# Shaping a minibinder against glutamine synthetase

The target, Bacteroidales glutamine synthetase or a portion of it: MIALNAAVADQLADFHAKIEQRLSAGEELNKALLAEIRVLIEQSKDIHFDGNGYSDEWKAEAARRGLDCETCAPKIFDAYLAPESVEMFRRTGVFTRVELEARNEVKWEMYTKKIQIEARVLGDLALNHIIPVATRYQSMLIDNAVKLKELFGERGLDVAASNLEAIEKISKHIGIIRTAVRTMVDARKQANAIDDERTKAVAYHDNVAPQMEIIRYSIDKLELLVDNEMWPLPKYRELLFIR

The starting 74-residue binder: SEKEEREALIRFYFDIFMFDLISGNYLMMKAFRDSDDPEERKAGKLAGLIVKALLENFDEIYELYKEIVNADEQ

A model of the two together, with the target as the first chain:
Amino acid sequence: MIALNAAVADQLADFHAKIEQRLSAGEELNKALLAEIRVLIEQSKDIHFDGNGYSDEWKAEAARRGLDCETCAPKIFDAYLAPESVEMFRRTGVFTRVELEARNEVKWEMYTKKIQIEARVLGDLALNHIIPVATRYQSMLIDNAVKLKELFGERGLDVAASNLEAIEKISKHIGIIRTAVRTMVDARKQANAIDDERTKAVAYHDNVAPQMEIIRYSIDKLELLVDNEMWPLPKYRELLFIR
Amino acid sequence: SEKEEREALIRFYFDIFMFDLISGNYLMMKAFRDSDDPEERKAGKLAGLIVKALLENFDEIYELYKEIVNADEQ
Repeated sequence: MIALNAAVADQLADFHAKIEQRLSAGEELNKALLAEIRVLIEQSKDIHFDGNGYSDEWKAEAARRGLDCETCAPKIFDAYLAPESVEMFRRTGVFTRVELEARNEVKWEMYTKKIQIEARVLGDLALNHIIPVATRYQSMLIDNAVKLKELFGERGLDVAASNLEAIEKISKHIGIIRTAVRTMVDARKQANAIDDERTKAVAYHDNVAPQMEIIRYSIDKLELLVDNEMWPLPKYRELLFIR
Repeated sequence: SEKEEREALIRFYFDIFMFDLISGNYLMMKAFRDSDDPEERKAGKLAGLIVKALLENFDEIYELYKEIVNADEQ
């Protein structure tokens, strides 16, 4: 409940600020509201009504625009079915309980699809772009350390100390990423077998998303260790998920 | 028909849009109405006024939604 309120406030903060600005300028509330709703509708229609094919790039852009609730857990959607919420919609005649349940099904499904897309892209980037580059750079460090040992004998190990430390750190983070990707893929397969949309979304949140965070953290650490000119930074950021 | 299918799709997305907007403001109102922070109480009051306005103008907002969504096809 507390986390829902914080996530909702973040998503609505710009909307509220723009309405307050209009009210301060003397606009009547209904007029101000309709004006800002028009803006929100314009922003949302490109995601829903662009009929020209769904490429992976379009799906990534839609996820980026829909990353409005990074702290949003799928259990937060249970709050929309709280008795007070249901009674509010019933009293006004806007939605029945059945309609509210159907809308929550859609919200859970959208959460699952978002995580599915992000997990697939992150796993591919980690295994096929990040790890190979980190491995290549590590090989250069190893070659240098071997040459320093040949040049200086046992003193060469002292001379190469910082290279040896980097070699070990690179191996550590590659290992973390490989294990986390394997765990993430297995968790995704298990979650995909779940029929109930709420239970599936919760499984993605509890079992898939934490592995994605572990992977991102270790990628960030590898970025600090690997030569900037070798690092696929612009490609990684350009393909990505809003953080 | 294709036109009927499009109108049903438009209504489907409108309902999601409004559900998210109304429910979000309603929960903000509940969270902030008794807050010790005056700025949070003010935000909660505004959220409550917005909920009321959204519910009172629900059908008018639907007509606006249809107008905007269909404008690109002309």

Every structure here is predicted, and every verdict on binding is computed from those structures rather than measured.

The binder's two helices lie against a largely helical site. At the start, they cover a hydrophobic stretch around target I37, I41 and F49, a patch around target L12 and H16, and an aromatic cluster beside target R103 and K107. Each round changes the working design, the best so far.

## The aromatic cluster and the hydrophobic stretch

Round 1. Relative to the starting design, F19Y/M28I/M29Y makes the predicted interaction neither stronger nor weaker. Binder F19 nestles among target Y80, F89, F95, L100, R103 and K107, whereas tyrosine keeps only Y80. The contacts do not explain why this costs so little. Binder I28 still covers target L12 and H16, and position 29 stays unengaged. The starting design is retained.

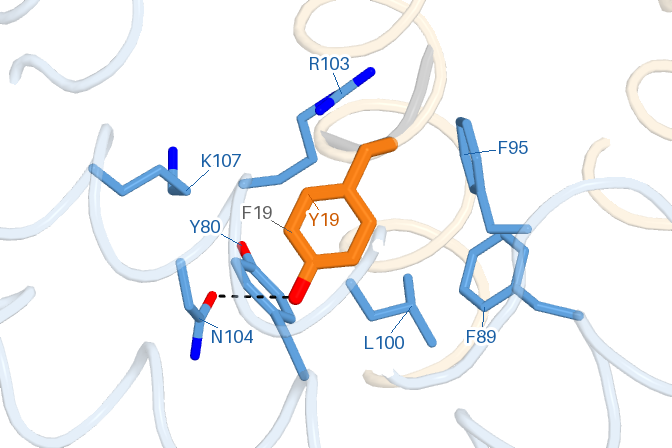
F19Y, with the old side chain gray and the new one orange, near target Y80, F89, F95 and R103 in blue. Each close-up shows one of several predicted models, with close polar atoms joined by dashes; the text follows the consensus of the predictions, so the two can differ.

Round 2. I22L/I61T/V69A/D72N is evaluated for binding, and the prediction is unfavorable. Binder L22 preserves the contact with target F89, but helix 2 gives up several: T61 loses target L34, A69 loses target F49, and N72 loses the salt bridge to target K45. Reduced hydrophobic cover and the missing charge may both contribute.

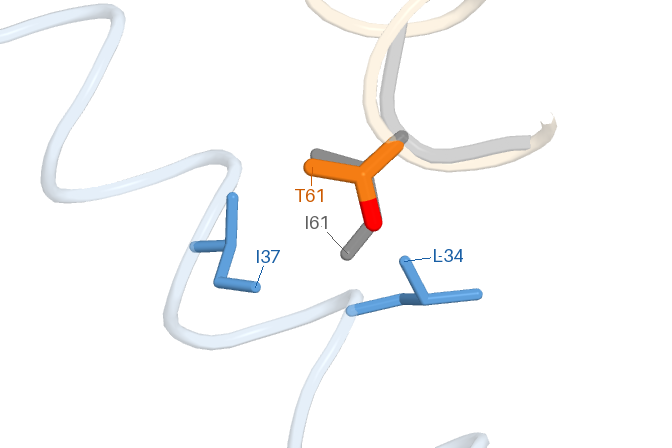
I61T beside target L34 and I37, with the old binder overlaid on the new pose.

Round 3. Predicted binding with S23I/Y26H/N57H holds. Binder H26 keeps tyrosine's hydrogen bond to target E84, though it packs less broadly. Binder I23 leaves target Y80, while binder H57 settles more closely against target N30. Gains and losses may cancel, and the changes are not kept.

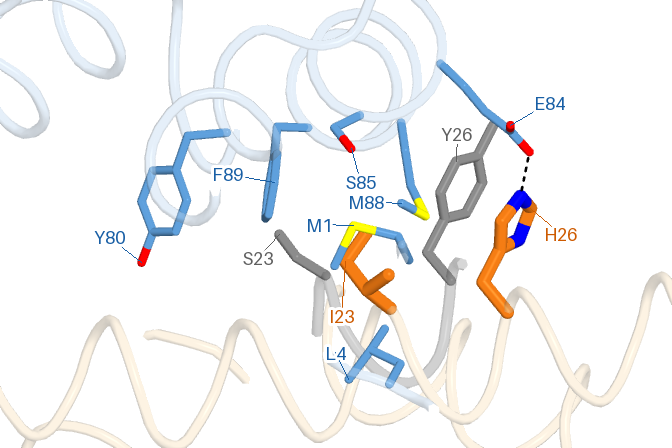
Y26H and S23I near target Y80, E84, S85 and M88.

Round 4. Let's talk about F12V/L46I/L49F. It is predicted to hurt binding. Binder position 12 exchanges target V106 for Y54, binder I46 loses target H16, and binder F49 only grazes target L29, as leucine did. A new salt bridge from binder K42 to target E20 apparently cannot offset the altered packing.

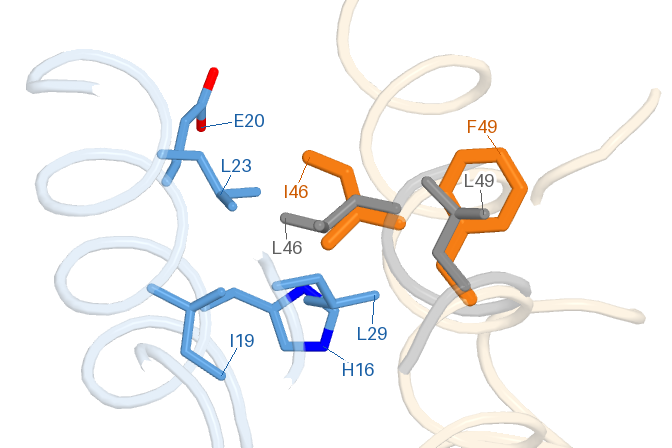
L46I and L49F near target H16, E20 and L29.

Round 5. Relative to the working design, F19V/D20E/I68F makes the modelled interaction weaker. The binder shifts, and its V19 has no lasting contact, perhaps because valine lacks a ring's reach. Binder E20 keeps the salt bridge to target K107 and adds a hydrogen bond to target Y80, while binder F68 trades target R38 for K45.

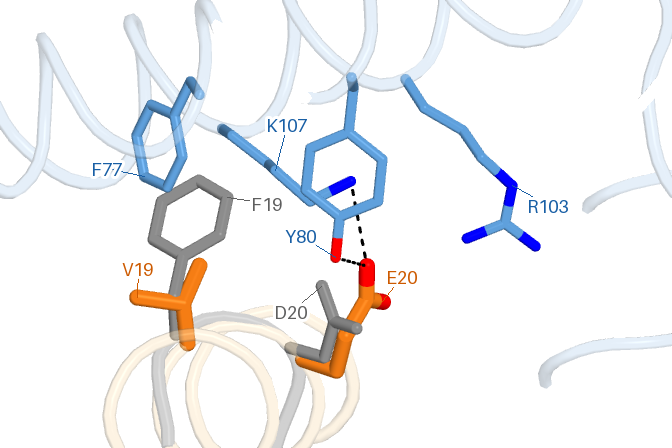
F19V and D20E near target Y80, R103 and K107, with the old binder overlaid on the new pose.

Round 6. For F17Y/A43T/L46I/L64Y, the computed call is strongly unfavorable. The binder can no longer be placed reliably, so its new contacts are unknown. Beforehand, binder F17 rests on target I37, L40 and I41, and binder L64 on target R38 and I41. Burying tyrosine hydroxyls on this greasy surface could be costly, but no change is tested alone.

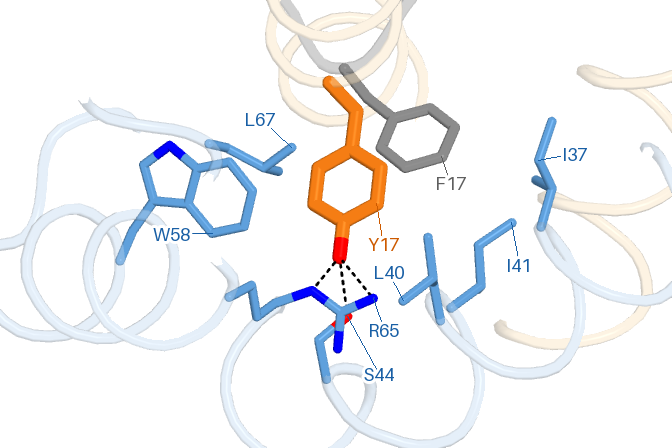
F17Y with target I37, L40 and I41.

## The helix around target M110 and its surroundings

Round 7. Predicted binding with I16E/L55F/E73R improves. Where binder L55 lay on target T92 and V94, F55 meets target M110 and K113 in a shifted pose. Methionine and the hydrocarbon stem of lysine make a good bed for a ring. Binder E16 and R73 have no persistent partners, so F55 is a plausible contributor, though its effect is not isolated. All three changes enter the working design.

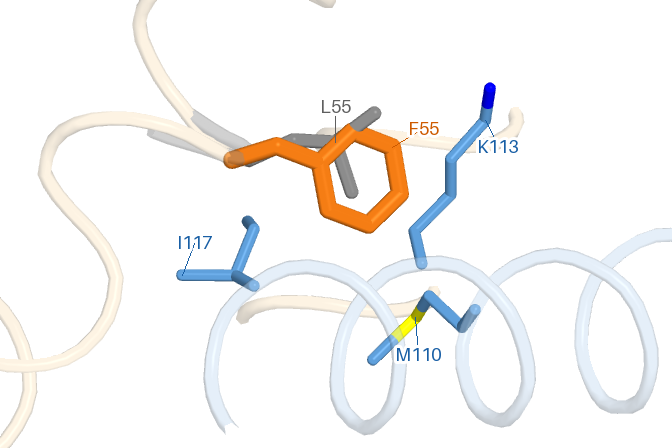
L55F beside target M110, K113 and I117, with the old binder overlaid on the new pose.

Round 8. Consider K42R/F55E/I68H. It is expected to hurt binding. The pose moves, and binder E55 abandons target M110 and K113 for T92 and a salt bridge with R91. Binder H68 loses target R38, binder D72 loses its salt bridge to target K45, and binder position 42 stays peripheral. The new charge pair seems a poor trade for the ring's packing.

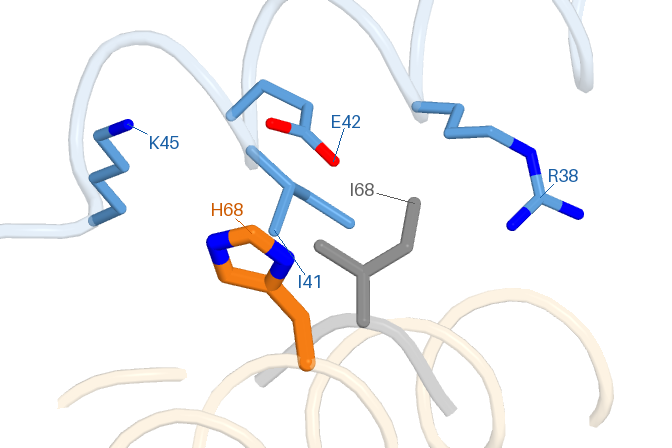
I68H among target R38, I41, E42 and K45.

Round 9. Compared with the working design, E5D/S23I/M28A/A47K weakens the predicted interaction. Binder I23 and A28 let go of target V106 and L12, respectively, and binder position 5 remains unengaged. Binder K47 hydrogen-bonds to target H16, but binder N25 and I50 lose that same histidine as the pose shifts. The lysine may be displacing useful neighbors.

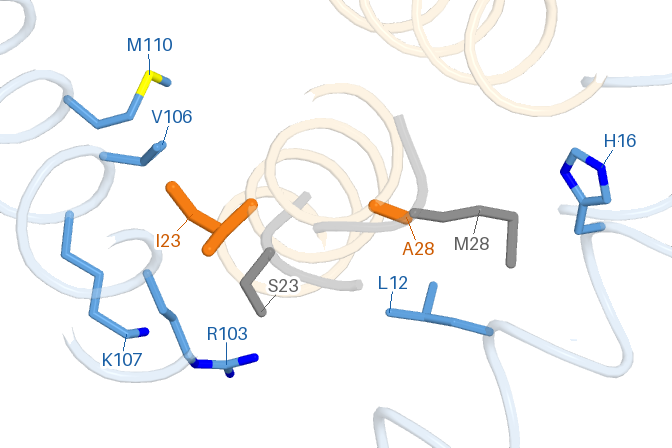
S23I and M28A with target L12, H16 and V106.

Round 10. F12T/L27I/L54V is assessed, and the computed call is unfavorable. Binder F12 now leans on target A62 and R65, and threonine holds neither. Binder I27 gains target L4 and binder V54 keeps target L33, but the pose moves, separating binder I10 and Y13 from target F49 and H48, respectively. The large ring may help seat helix 1.

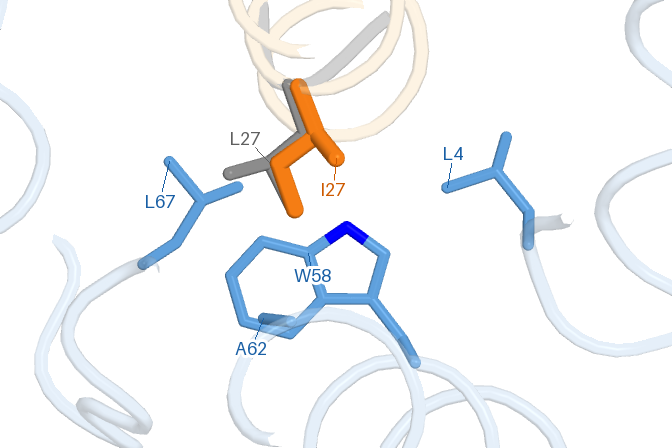
L27I with target L4, W58, A62 and L67, the old binder overlaid on the new pose.

Round 11. Modelled binding with F12Q/E16I/G24S/F55D worsens. Binder Q12 loses target A62 and R65, and binder D55 leaves target M110 and K113 for M88 and a salt bridge with R91. In the shifted pose, binder I16 only brushes the target and binder S24 meets target L12. As in round 8, an acid at binder position 55 accompanies a less favorable placement.

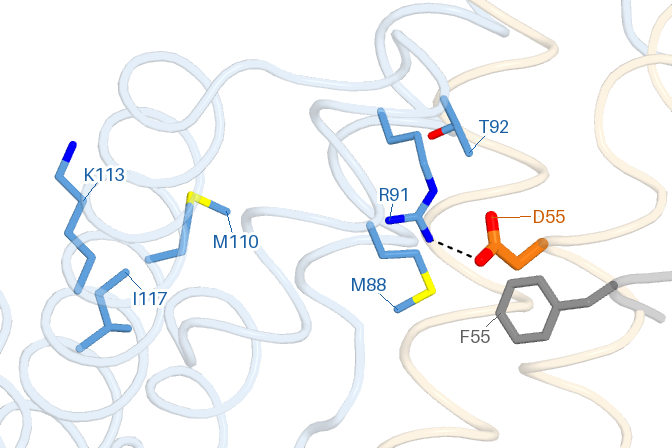
F55D with target M88, R91, M110 and K113.

Round 12. Let's turn to I22V/G24H/Y26I. It hurts predicted binding. Binder V22 keeps target M110, while binder I26 gives up a faint contact with target E109. Binder H24 presses on target L12, but the pose shifts: binder M28 loses L12, and binder N25 loses its hydrogen bond to target H16. A ring in place of glycine may crowd this patch.

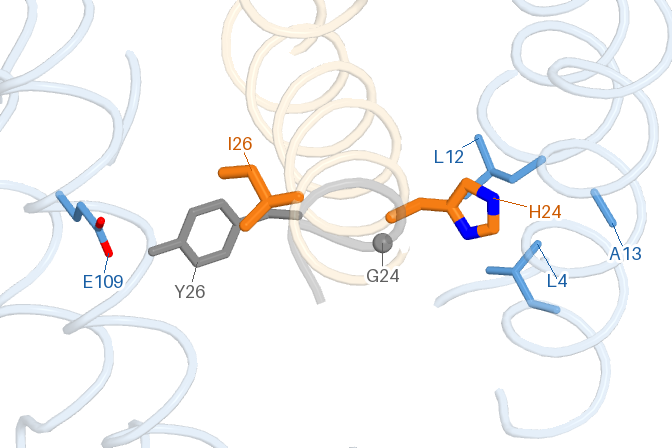
Y26I and G24H with target L4, L12 and E109.

## Around target R103, K114 and F49

Round 13. Relative to the working design, D15N/F19H/A43K/Y65F makes the predicted interaction stronger. Binder H19 retains phenylalanine's packing on target R103, V106, K107 and M110 and adds hydrogen bonding to R103, including its backbone. Binder N15 hydrogen-bonds to target K114. Binder F65, lacking the hydroxyl, reaches target F49 as well as I41, while binder position 43 remains marginal. Elsewhere, binder R11 gains a salt bridge to target E70. Adding polar bonds without sacrificing packing probably explains the gain, and all four changes are carried forward.

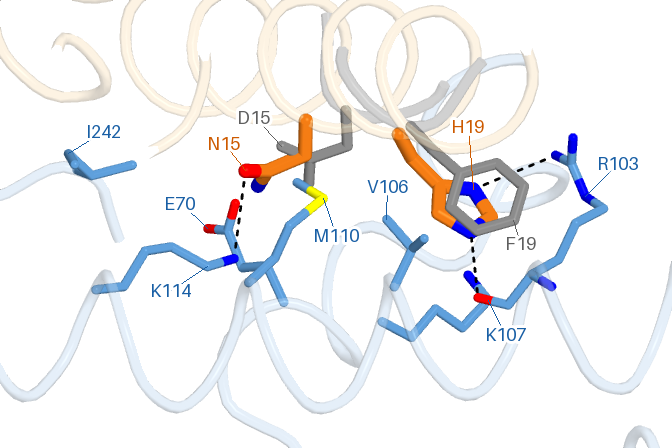
F19H and D15N with target R103, V106, K107, M110 and K114.

Round 14. For A8V/L9A/F58Y/E63Q, the prediction is strongly unfavorable. Binder F58 sits among target M110, K113, K114 and I117, whereas tyrosine merely skims target E70 in a displaced pose. Binder A9 loses target W58, binder V8 moves from target L67 to A63, and binder position 63 stays unengaged. The new hydroxyl may fit poorly, and the shorter side chain at binder position 9 may loosen helix 1.

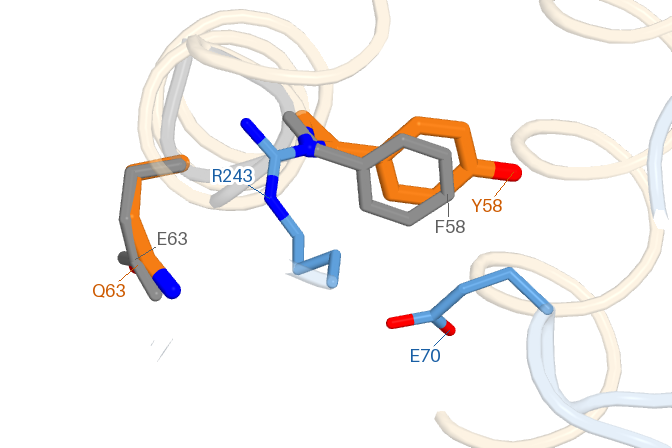
F58Y and E63Q with target E70 and R243, the old binder overlaid on the new pose.

Round 15. Computed binding with H19F/M28I/E40L/F65Y worsens. Binder F19 packs as histidine did but cannot supply its hydrogen bonds to target R103, and binder Y65 loses target F49. Binder I28 keeps methionine's partners, and binder position 40 has none. This supports the reading of round 13 without separating the two reversals.

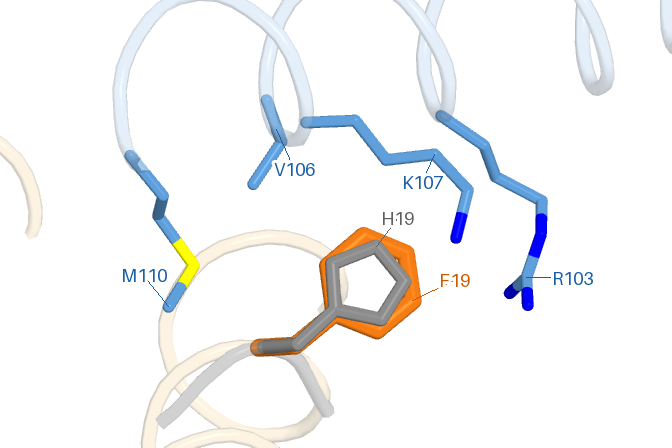
H19F against target R103, V106, K107 and M110.

## The interface as a whole

The best design comes from round 13. It carries D15N/I16E/F19H/A43K/L55F/Y65F/E73R, has a confidently modelled interface, and is predicted to bind far better than the start.

Its sequence: SEKEEREALIRFYFNEFMHDLISGNYLMMKAFRDSDDPEERKKGKLAGLIVKALFENFDEIYELFKEIVNADRQ

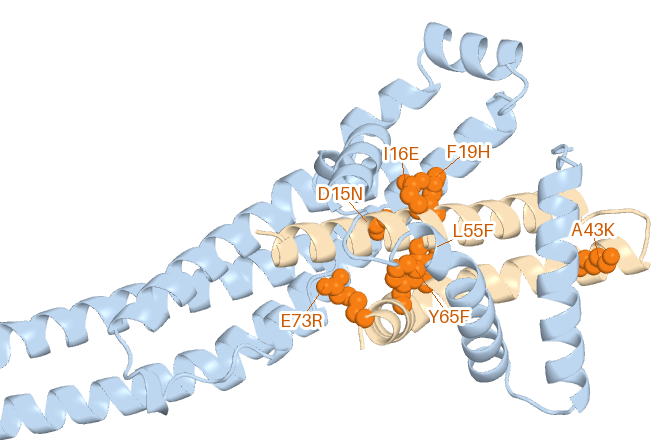
The final complex, with the target pale blue, the binder pale orange and the changed side chains as orange spheres.

The predictions favor hydrophobic side chains at binder F17, L21, I61, L64, F65, I68 and V69, covering the target from I37 to F49, with binder D72 pairing with target K45. They also favor phenylalanines at binder positions 55 and 58 against target M110 and K113, and a large ring at binder position 12. Polar groups suit places where a partner awaits: binder H19 at target R103, binder N15 at target K114, and binder N25 at target H16.

Because the changes come in groups, the cautions are inferences. The predictions argue against acids at binder position 55, smaller side chains at 9 and 12, valine at 19, bulk at 24, and tyrosine at the hydrophobic positions 17, 58, 64 and 65.